The starting design is an antibody Fv that sits against a helix and a neighboring strand of its target, a flavodoxin-like domain-containing protein from unclassified Chloroflexota.

Target sequence: MSMSNKILVTYASRTGATAGVAEAIAKTLAENGAEVDVYPMQEVFNLTPYHAVIAGSAVQNRQWLPEAMQFIRTHQTELNRKPFAMFLCA

Starting design: VH: QVQLVESGGGLVKPGGSLRLSCAASGFTLSDARMNWVRQAPGKGLEWVGRIGAKDQGSTTDHAAPVKGRFAISRDDSENTLYLQMNSLKTEDTAVYYCTTDSGLFTSSSKRRQDVWGQGTMVTVSS VL: DIQMTQSPSSLSASVGDRVTITCRAGQSFIMYFNWYQQKPGKAPKLLIYAADYLQSGVPSRFSGSGSGTDFTLTISSLQREDFATYYCQQSRSPWSFGGGTKVEIK

Predicted complex (target, then binder):
Amino acid sequence: MSMSNKILVTYASRTGATAGVAEAIAKTLAENGAEVDVYPMQEVFNLTPYHAVIAGSAVQNRQWLPEAMQFIRTHQTELNRKPFAMFLCA
Amino acid sequence: QVQLVESGGGLVKPGGSLRLSCAASGFTLSDARMNWVRQAPGKGLEWVGRIGAKDQGSTTDHAAPVKGRFAISRDDSENTLYLQMNSLKTEDTAVYYCTTDSGLFTSSSKRRQDVWGQGTMVTVSS
Amino acid sequence: DIQMTQSPSSLSASVGDRVTITCRAGQSFIMYFNWYQQKPGKAPKLLIYAADYLQSGVPSRFSGSGSGTDFTLTISSLQREDFATYYCQQSRSPWSFGGGTKVEIK
């Protein structure tokens, strides 16, 4: 089960804008030779295949979406052990 | 050589049930997101549902017209995808395809996969 | 469910013509937007993925363009074997397809 340099780009989105940003990030990474998966956060259950994670959320009421907060909470331990970056879309 | 083969189609009366099979060879089904797509005679393509990869919990989702009546499952030991169709209606008459979605950006050593079965015909008629 | 509005529903063209098919999506897409070709009695065949990437084995006369909500499939010089129905598709989740464009050769 070796997944060298595999990157997850994951997102929480309501209107598609954050999903679009996630897709743009993923396309750029892939064009530079990375292996990338793009999934909405509610479809991601296991981070083990991924060397690094990029996570983004829309912002509503000055907060990340509930599913983004849940994703961070659920995967906190594993995210602390991997390269991890976040992005926000207002 | 990657291949998908659907089977199990046939004629069934409204209210009946049918189970379609999609046998895979050349790859491990449980590593991929898999989809069912149907096409009524003379009509366009319509998504029916999907099952996610095993390492992501094998979660399923179904199109609204079939939700509660159809169920997607996978037998990992047989490398076979199933579509259980219950409470069939005449509007379910279609050719049913199984197809892959191995993610848009799989490893750079693998090509973007476009694998469809040949389809199996389901006719729901009184 | 994300609406995919494809136009025209059919067209007739001669061998050698430039053919343009359009699709409007109900949400913005960048990479989960695809084009398929389907010939009678056959399964669909992927032509273009990620809006503008040509699938391996597809002739270079096919190209895709667009981002956001408006997308175009172009056949630069129509050939006899291009007589088929073409579908746009979003694959983000759940999938949806356009209504199709039947291309008939005069």

Numbering is sequential along each chain, and binder residues are marked VH or VL. The VL loops cover the helix bearing target E23, K27 and E31, while the VH loops reach target V36 and Y39 on the strand and E43 beyond it. Every structure and effect on binding here comes from computational prediction, not measurement.

## VH S107R

VH S107, in CDR-H3, rests against target E35. What does a long, positive arginine do here?

Predicted affinity is about the same, so the starting design remains the incumbent. The arginine lies against target A30 and E31 and hydrogen-bonds to the E31 backbone, while VH R33 gains a hydrogen bond to target Y39. These contacts may merely offset the one given up.

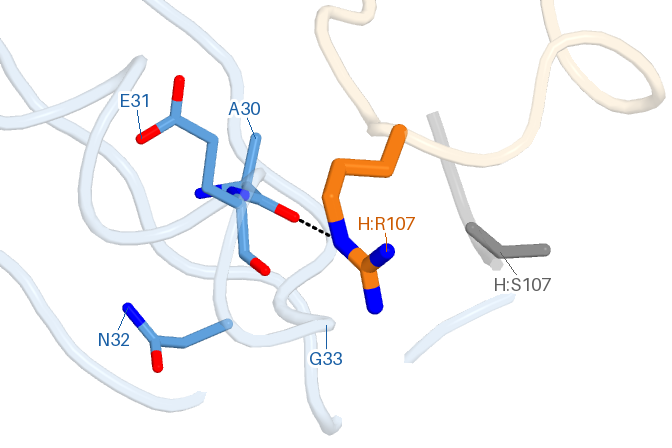
VH S107R is shown near target A30 and E31, with the old side chain gray, the new one orange and target residues blue. Here and below, any dashes link polar atoms that lie close in one sampled model; the description keeps to bonds found in a majority of the models.

## VH F105Y and VL Y32D

VH F105 touches target A30 and pairs backbones with V36. VL Y32 covers target E23 and V38 and hydrogen-bonds to the V38 backbone. How does a variant with both changes fare?

It ranks worse, and no reliable pose emerges. Replacing a ring with a negative charge beside target E23 is a plausible cause, though neither change is isolated.

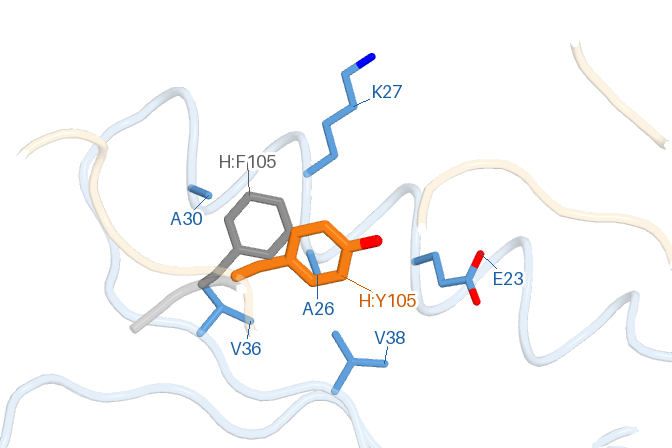
VH F105Y is shown with target K27, A30 and V36.

## VL M31N

VL M31, in CDR-L1, leans on target E23 and A26, with its backbone hydrogen-bonded to E23. What if it becomes a shorter, polar asparagine?

The change is computed to be unfavorable. The pose is uncertain, but this spot on the helix may prefer a nonpolar side chain, since burying an amide without partners is costly.

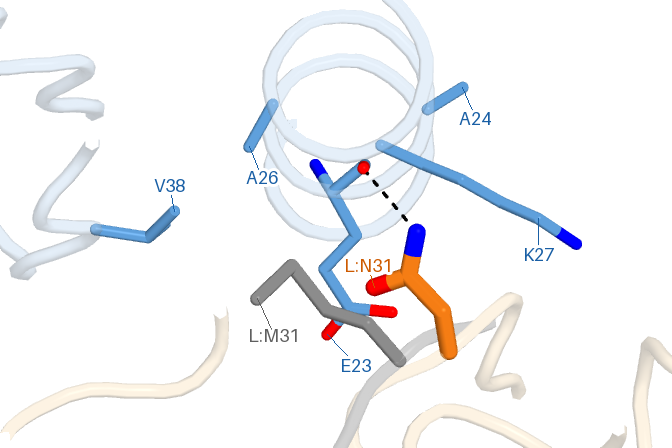
VL M31N appears beside target E23, A26 and K27.

## VH G52L and VL S93Q

VH G52, in CDR-H2, has no lasting target contact, and VL S93, in CDR-L3, hydrogen-bonds to target E43. What comes of enlarging both?

Predicted affinity is higher, and this variant becomes the incumbent. VH L52 now presses against target E43, and VL Q93 keeps the hydrogen bond. VH Q56 loses its bonds to the backbone of target F45 and N46, and VH T59 leaves F45. Closer packing around E43 may outweigh those losses, but neither change can claim the credit alone.

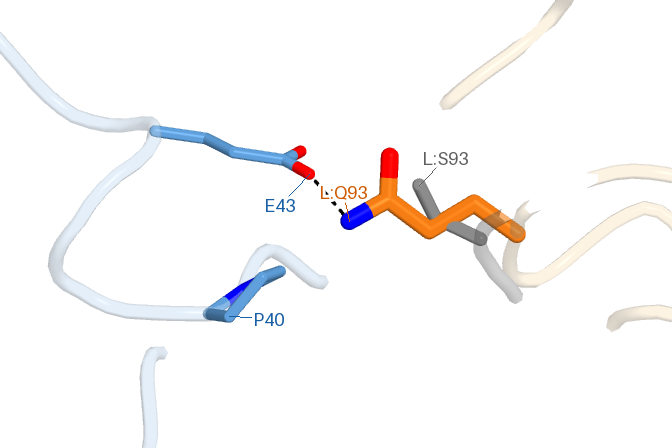
VL S93Q is shown with target P40 and E43.

## VL I30P and VL D52I

VL I30 contacts target A24 and K27 and bonds to E23 through its backbone. VL D52, in CDR-L2, forms a salt bridge with target K27. How do proline and isoleucine compare?

They bring a large predicted loss, with no dependable pose. Proline has no backbone NH to offer target E23, and isoleucine cannot form a salt bridge, so either could contribute.

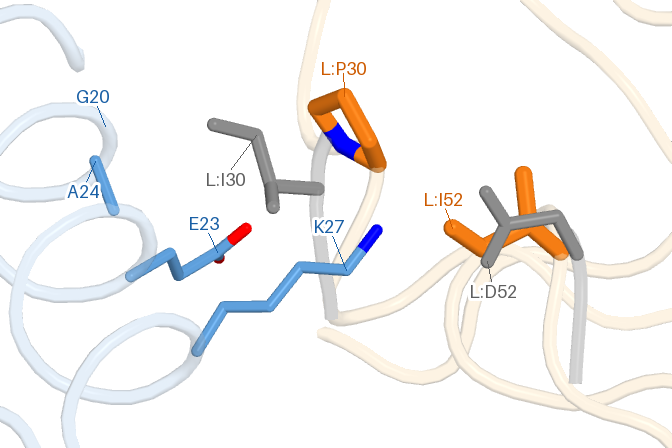
VL I30P and D52I are overlaid on the earlier pose, with target E23, A24 and K27.

## VH L52K and VL F29A

VH L52 sits against target E43, while VL F29 only grazes target E23. What follows from placing lysine near the first glutamate and removing the ring near the second?

The variant ranks far worse and cannot be placed reliably. An opposite charge nearby does not guarantee a salt bridge, and the phenylalanine may support CDR-L1 from within.

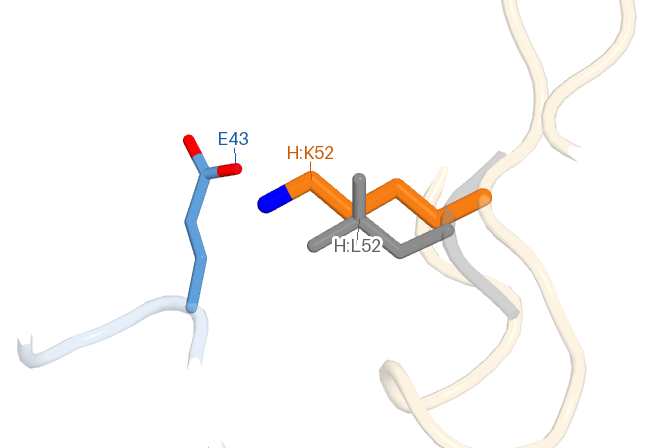
VH L52K appears with target E43.

## VH D55E and VH S109G

VH D55 brushes target F45 and N46, and VH S109 makes no consistent contact. What do a longer acid and a glycine do?

Predicted affinity is much lower, and the pose is unresolved. The old contacts do not explain this, although glycine might loosen CDR-H3.

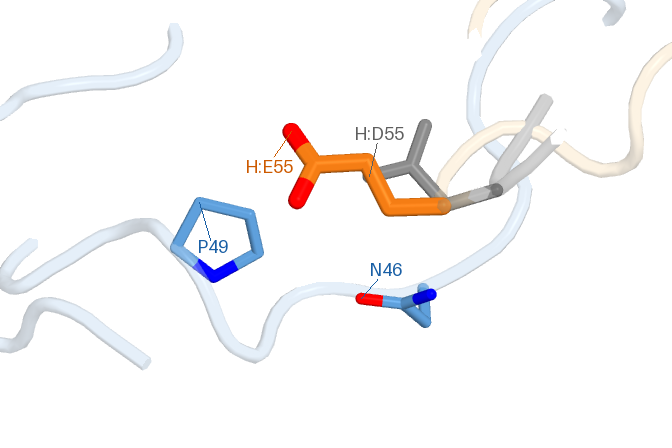
VH D55E is shown with target N46 and P49.

## VH R33S and VH F105Y

VH R33, in CDR-H1, lies on target Y39 and forms a salt bridge with E43. VH F105 now touches target K27 and A30. Where does this pair of changes rank?

It ranks far worse than the incumbent, without a trustworthy pose. Serine cannot replace arginine's reach or charge, which is a likely cost. However, VH F105Y has now appeared in two losing variants and may share the blame.

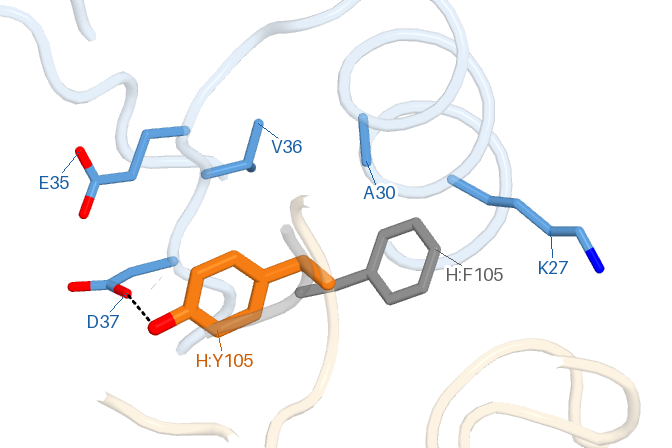
VH F105Y appears among target K27, A30 and V36.

## VL M31P

In the incumbent, VL M31 contacts target E23, K27 and V38 and retains its backbone bond to E23. What does proline do on its own?

The predicted loss is large, and the placement is uncertain. Proline removes the backbone NH and restricts the loop, probably disrupting its fit around target E23.

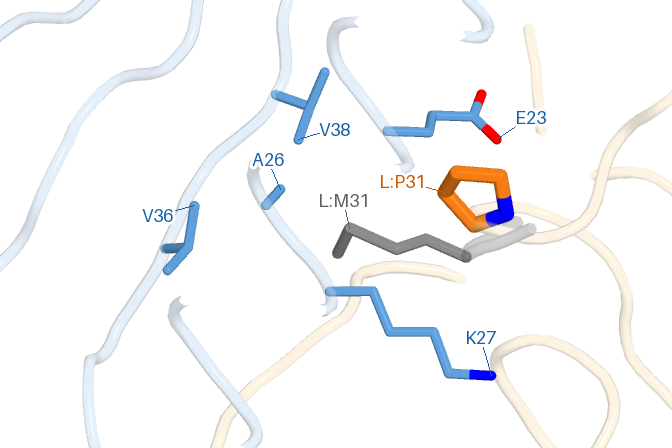
VL M31P is overlaid on the earlier pose, with target E23, K27 and V38.

## VH Q56M and VL R92I

VH Q56 only skims target Y39, E43 and F45. VL R92, in CDR-L3, rests on target A19 and forms a salt bridge with E23. What if both become nonpolar?

The variant strongly underperforms in silico, with no clear pose. The missing salt bridge is the natural suspect, but a paired change cannot establish that.

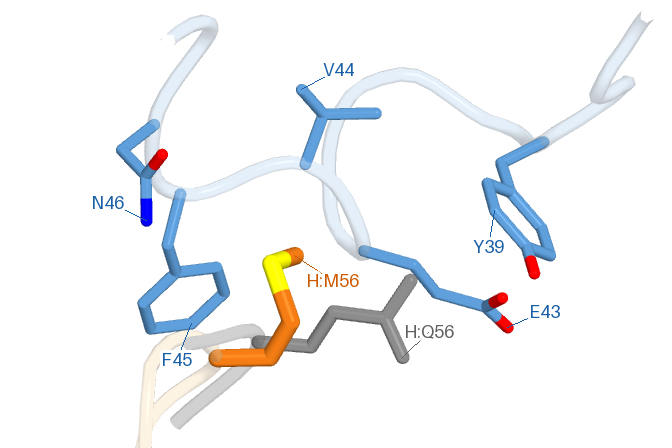
VH Q56M is overlaid on the earlier pose, with target Y39, E43 and F45.

## VL R92Y

Here only VL R92 changes. How does tyrosine compare with the arginine that meets target A19 and E23?

It is computed to be strongly unfavorable, and no reliable complex results. Tyrosine offers bulk and a hydrogen bond donor, so the loss suggests that arginine's charge or flexible reach matters beside target E23.

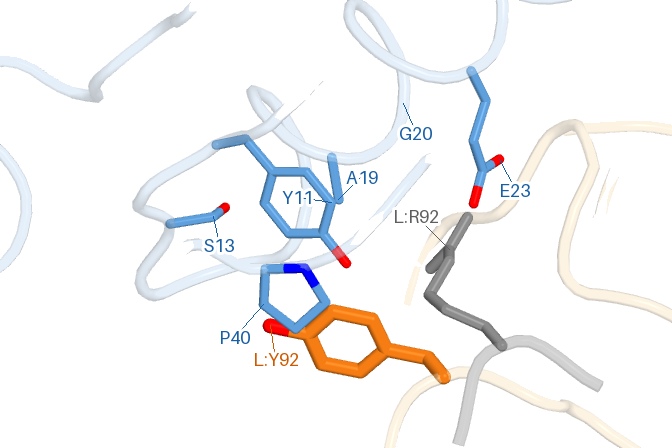
VL R92Y is shown with target Y11, A19 and E23.

## VH G103A

VH G103, in CDR-H3, has no persistent contact with the target. What does an added methyl group do?

The ranking is essentially unchanged, and the incumbent stays. Alanine also makes no steady contact, although VH S107 gains a hydrogen bond to the backbone of target A34. The loop seems to tolerate the methyl without profiting from it.

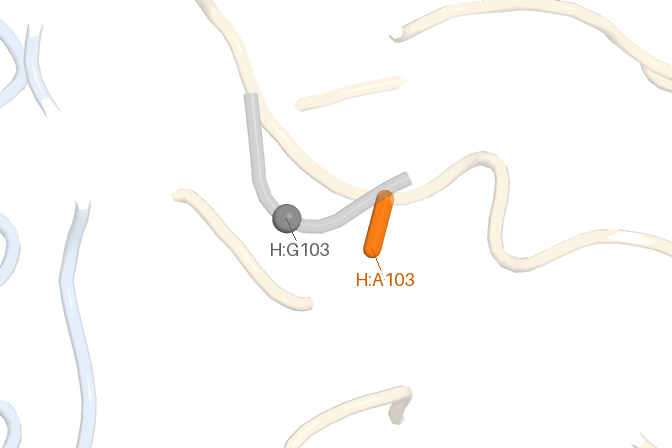
VH G103A is shown with no target residue close enough to draw.

## VH G103Y and VL R92V

VH G103 stands clear of the target, while VL R92 engages target A19 and E23. What happens when the first grows and the second shrinks?

Predicted affinity is far lower, and the pose is in doubt. Tyrosine might crowd CDR-H3, but every variant lacking VL R92 has fared poorly, which points toward the lost salt bridge.

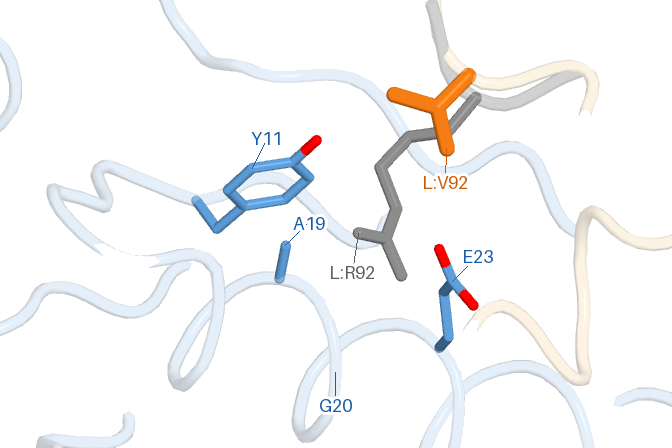
VL R92V is overlaid on the earlier pose, with target A19 and E23.

## VH Q56I and VL I30K

VH Q56 lightly touches the patch around target F45, and VL I30 meets target E23, A24 and K27. How do isoleucine and lysine fare in their places?

The result is a large predicted loss with no settled pose. The new lysine could be repelled by target K27 and fit poorly over A24, though the VH change may also contribute.

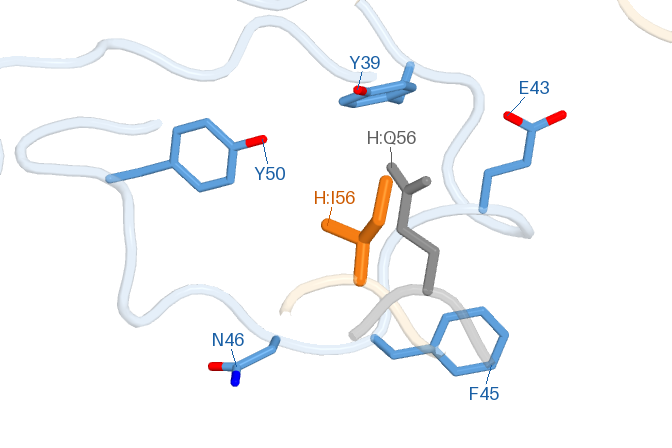
VH Q56I appears with target Y39, E43 and F45.

## VL M31L

VL M31 lies against target E23, K27 and V38. What does a branched leucine do here?

It outperforms methionine in silico, and the variant becomes the incumbent. VL L31 keeps the backbone bond to target E23 and the packing against E23 and K27, but no longer reaches V38. With no contact added, the advantage may come from a less flexible side chain that stays nonpolar, unlike asparagine, and preserves the backbone NH, unlike proline.

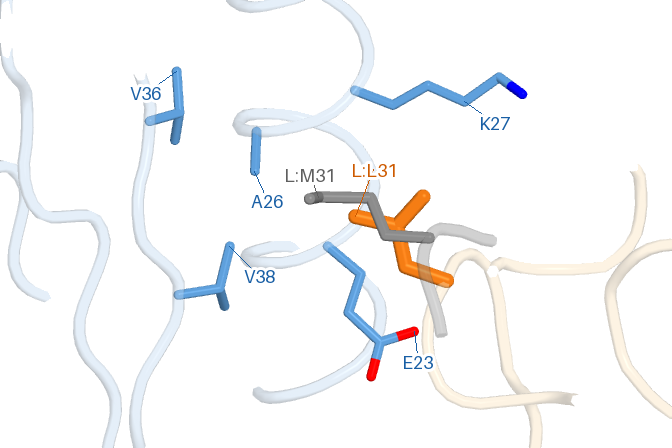
VL M31L is shown with target E23, K27 and V38.

## VH K110R and VL I30V

VH K110, in CDR-H3, has no stable target contact. VL I30 touches target E23, A24 and K27. What do two conservative changes produce?

They give a predicted gain, and both are carried forward. VL V30 keeps the backbone bond to target E23 and touches E23 and A24, while VH F105 and VL Y53 gain packing against target K27. VH R110 still has no steady contact. The smaller valine may let its neighbors settle closer, but an indirect effect of arginine is also possible.

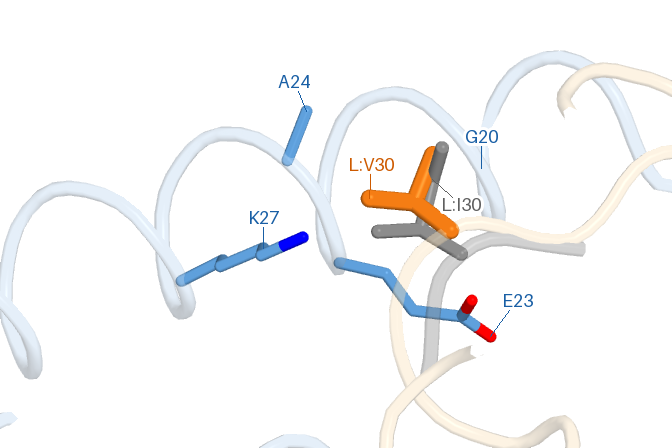
VL I30V appears beside target E23, A24 and K27.

## VH S102P and VL Y53R

VH S102, in CDR-H3, makes no regular contact. VL Y53, in CDR-L2, lies on target K27 and E31 and hydrogen-bonds to E31. How do proline and arginine compare?

The variant ranks better and becomes the incumbent. VL R53 forms a salt bridge with target E31, VL Y32 regains its bond to the backbone of target V38, and VL D52 loses its bridge to target K27. VH P102 stays off the target. The new charge pair, a stiffer CDR-H3 or both could be responsible.

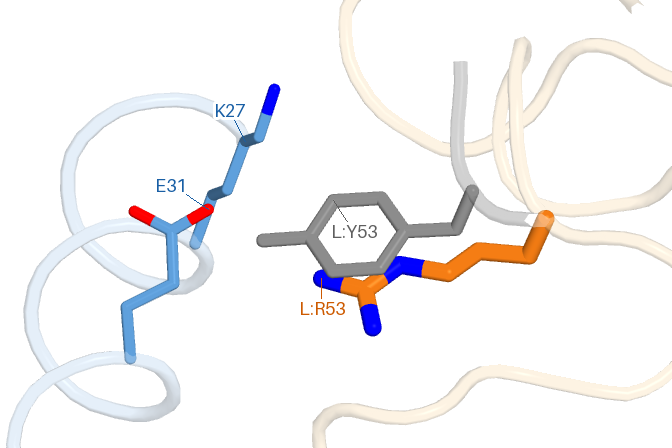
VL Y53R is shown with target K27 and E31.

## What the predictions favor

This incumbent is the best design overall, ranking far better than the start with a confidently predicted interface. It carries VH G52L, S102P and K110R, and VL I30V, M31L, Y53R and S93Q.

Final design: VH: QVQLVESGGGLVKPGGSLRLSCAASGFTLSDARMNWVRQAPGKGLEWVGRILAKDQGSTTDHAAPVKGRFAISRDDSENTLYLQMNSLKTEDTAVYYCTTDPGLFTSSSRRRQDVWGQGTMVTVSS VL: DIQMTQSPSSLSASVGDRVTITCRAGQSFVLYFNWYQQKPGKAPKLLIYAADRLQSGVPSRFSGSGSGTDFTLTISSLQREDFATYYCQQSRQPWSFGGGTKVEIK

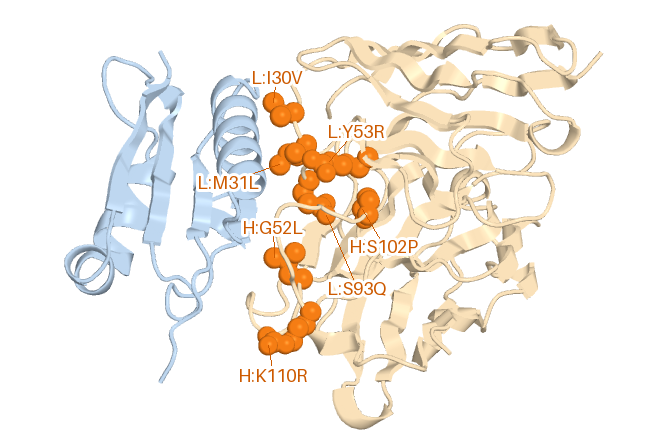
The whole final complex shows the target in pale blue, the binder in pale orange and the changed side chains as orange spheres.

The predictions favor a binder that surrounds target E23, with arginine at VL 92 and backbone hydrogen bonds from VL 30, 31 and 32. They favor compact nonpolar side chains against the helix: leucine at VL 31, the only gain traced to a single change, and less certainly valine at VL 30. In the best model, VL Y32 spans helix and strand, and VL R53 pairs with target E31. VH F105 covers target K27 and A30, VH 106 to 108 hydrogen-bond along target E35 to D37, and VH R33 and L52 meet target E43 with charge and packing.

The predictions argue most clearly against replacing VL R92 or putting proline or asparagine at VL 31. Paired changes also caution against proline or lysine at VL 30, aspartate at VL 32, tyrosine at VH 105, lysine at VH 52, and trimming VH R33 or VL F29.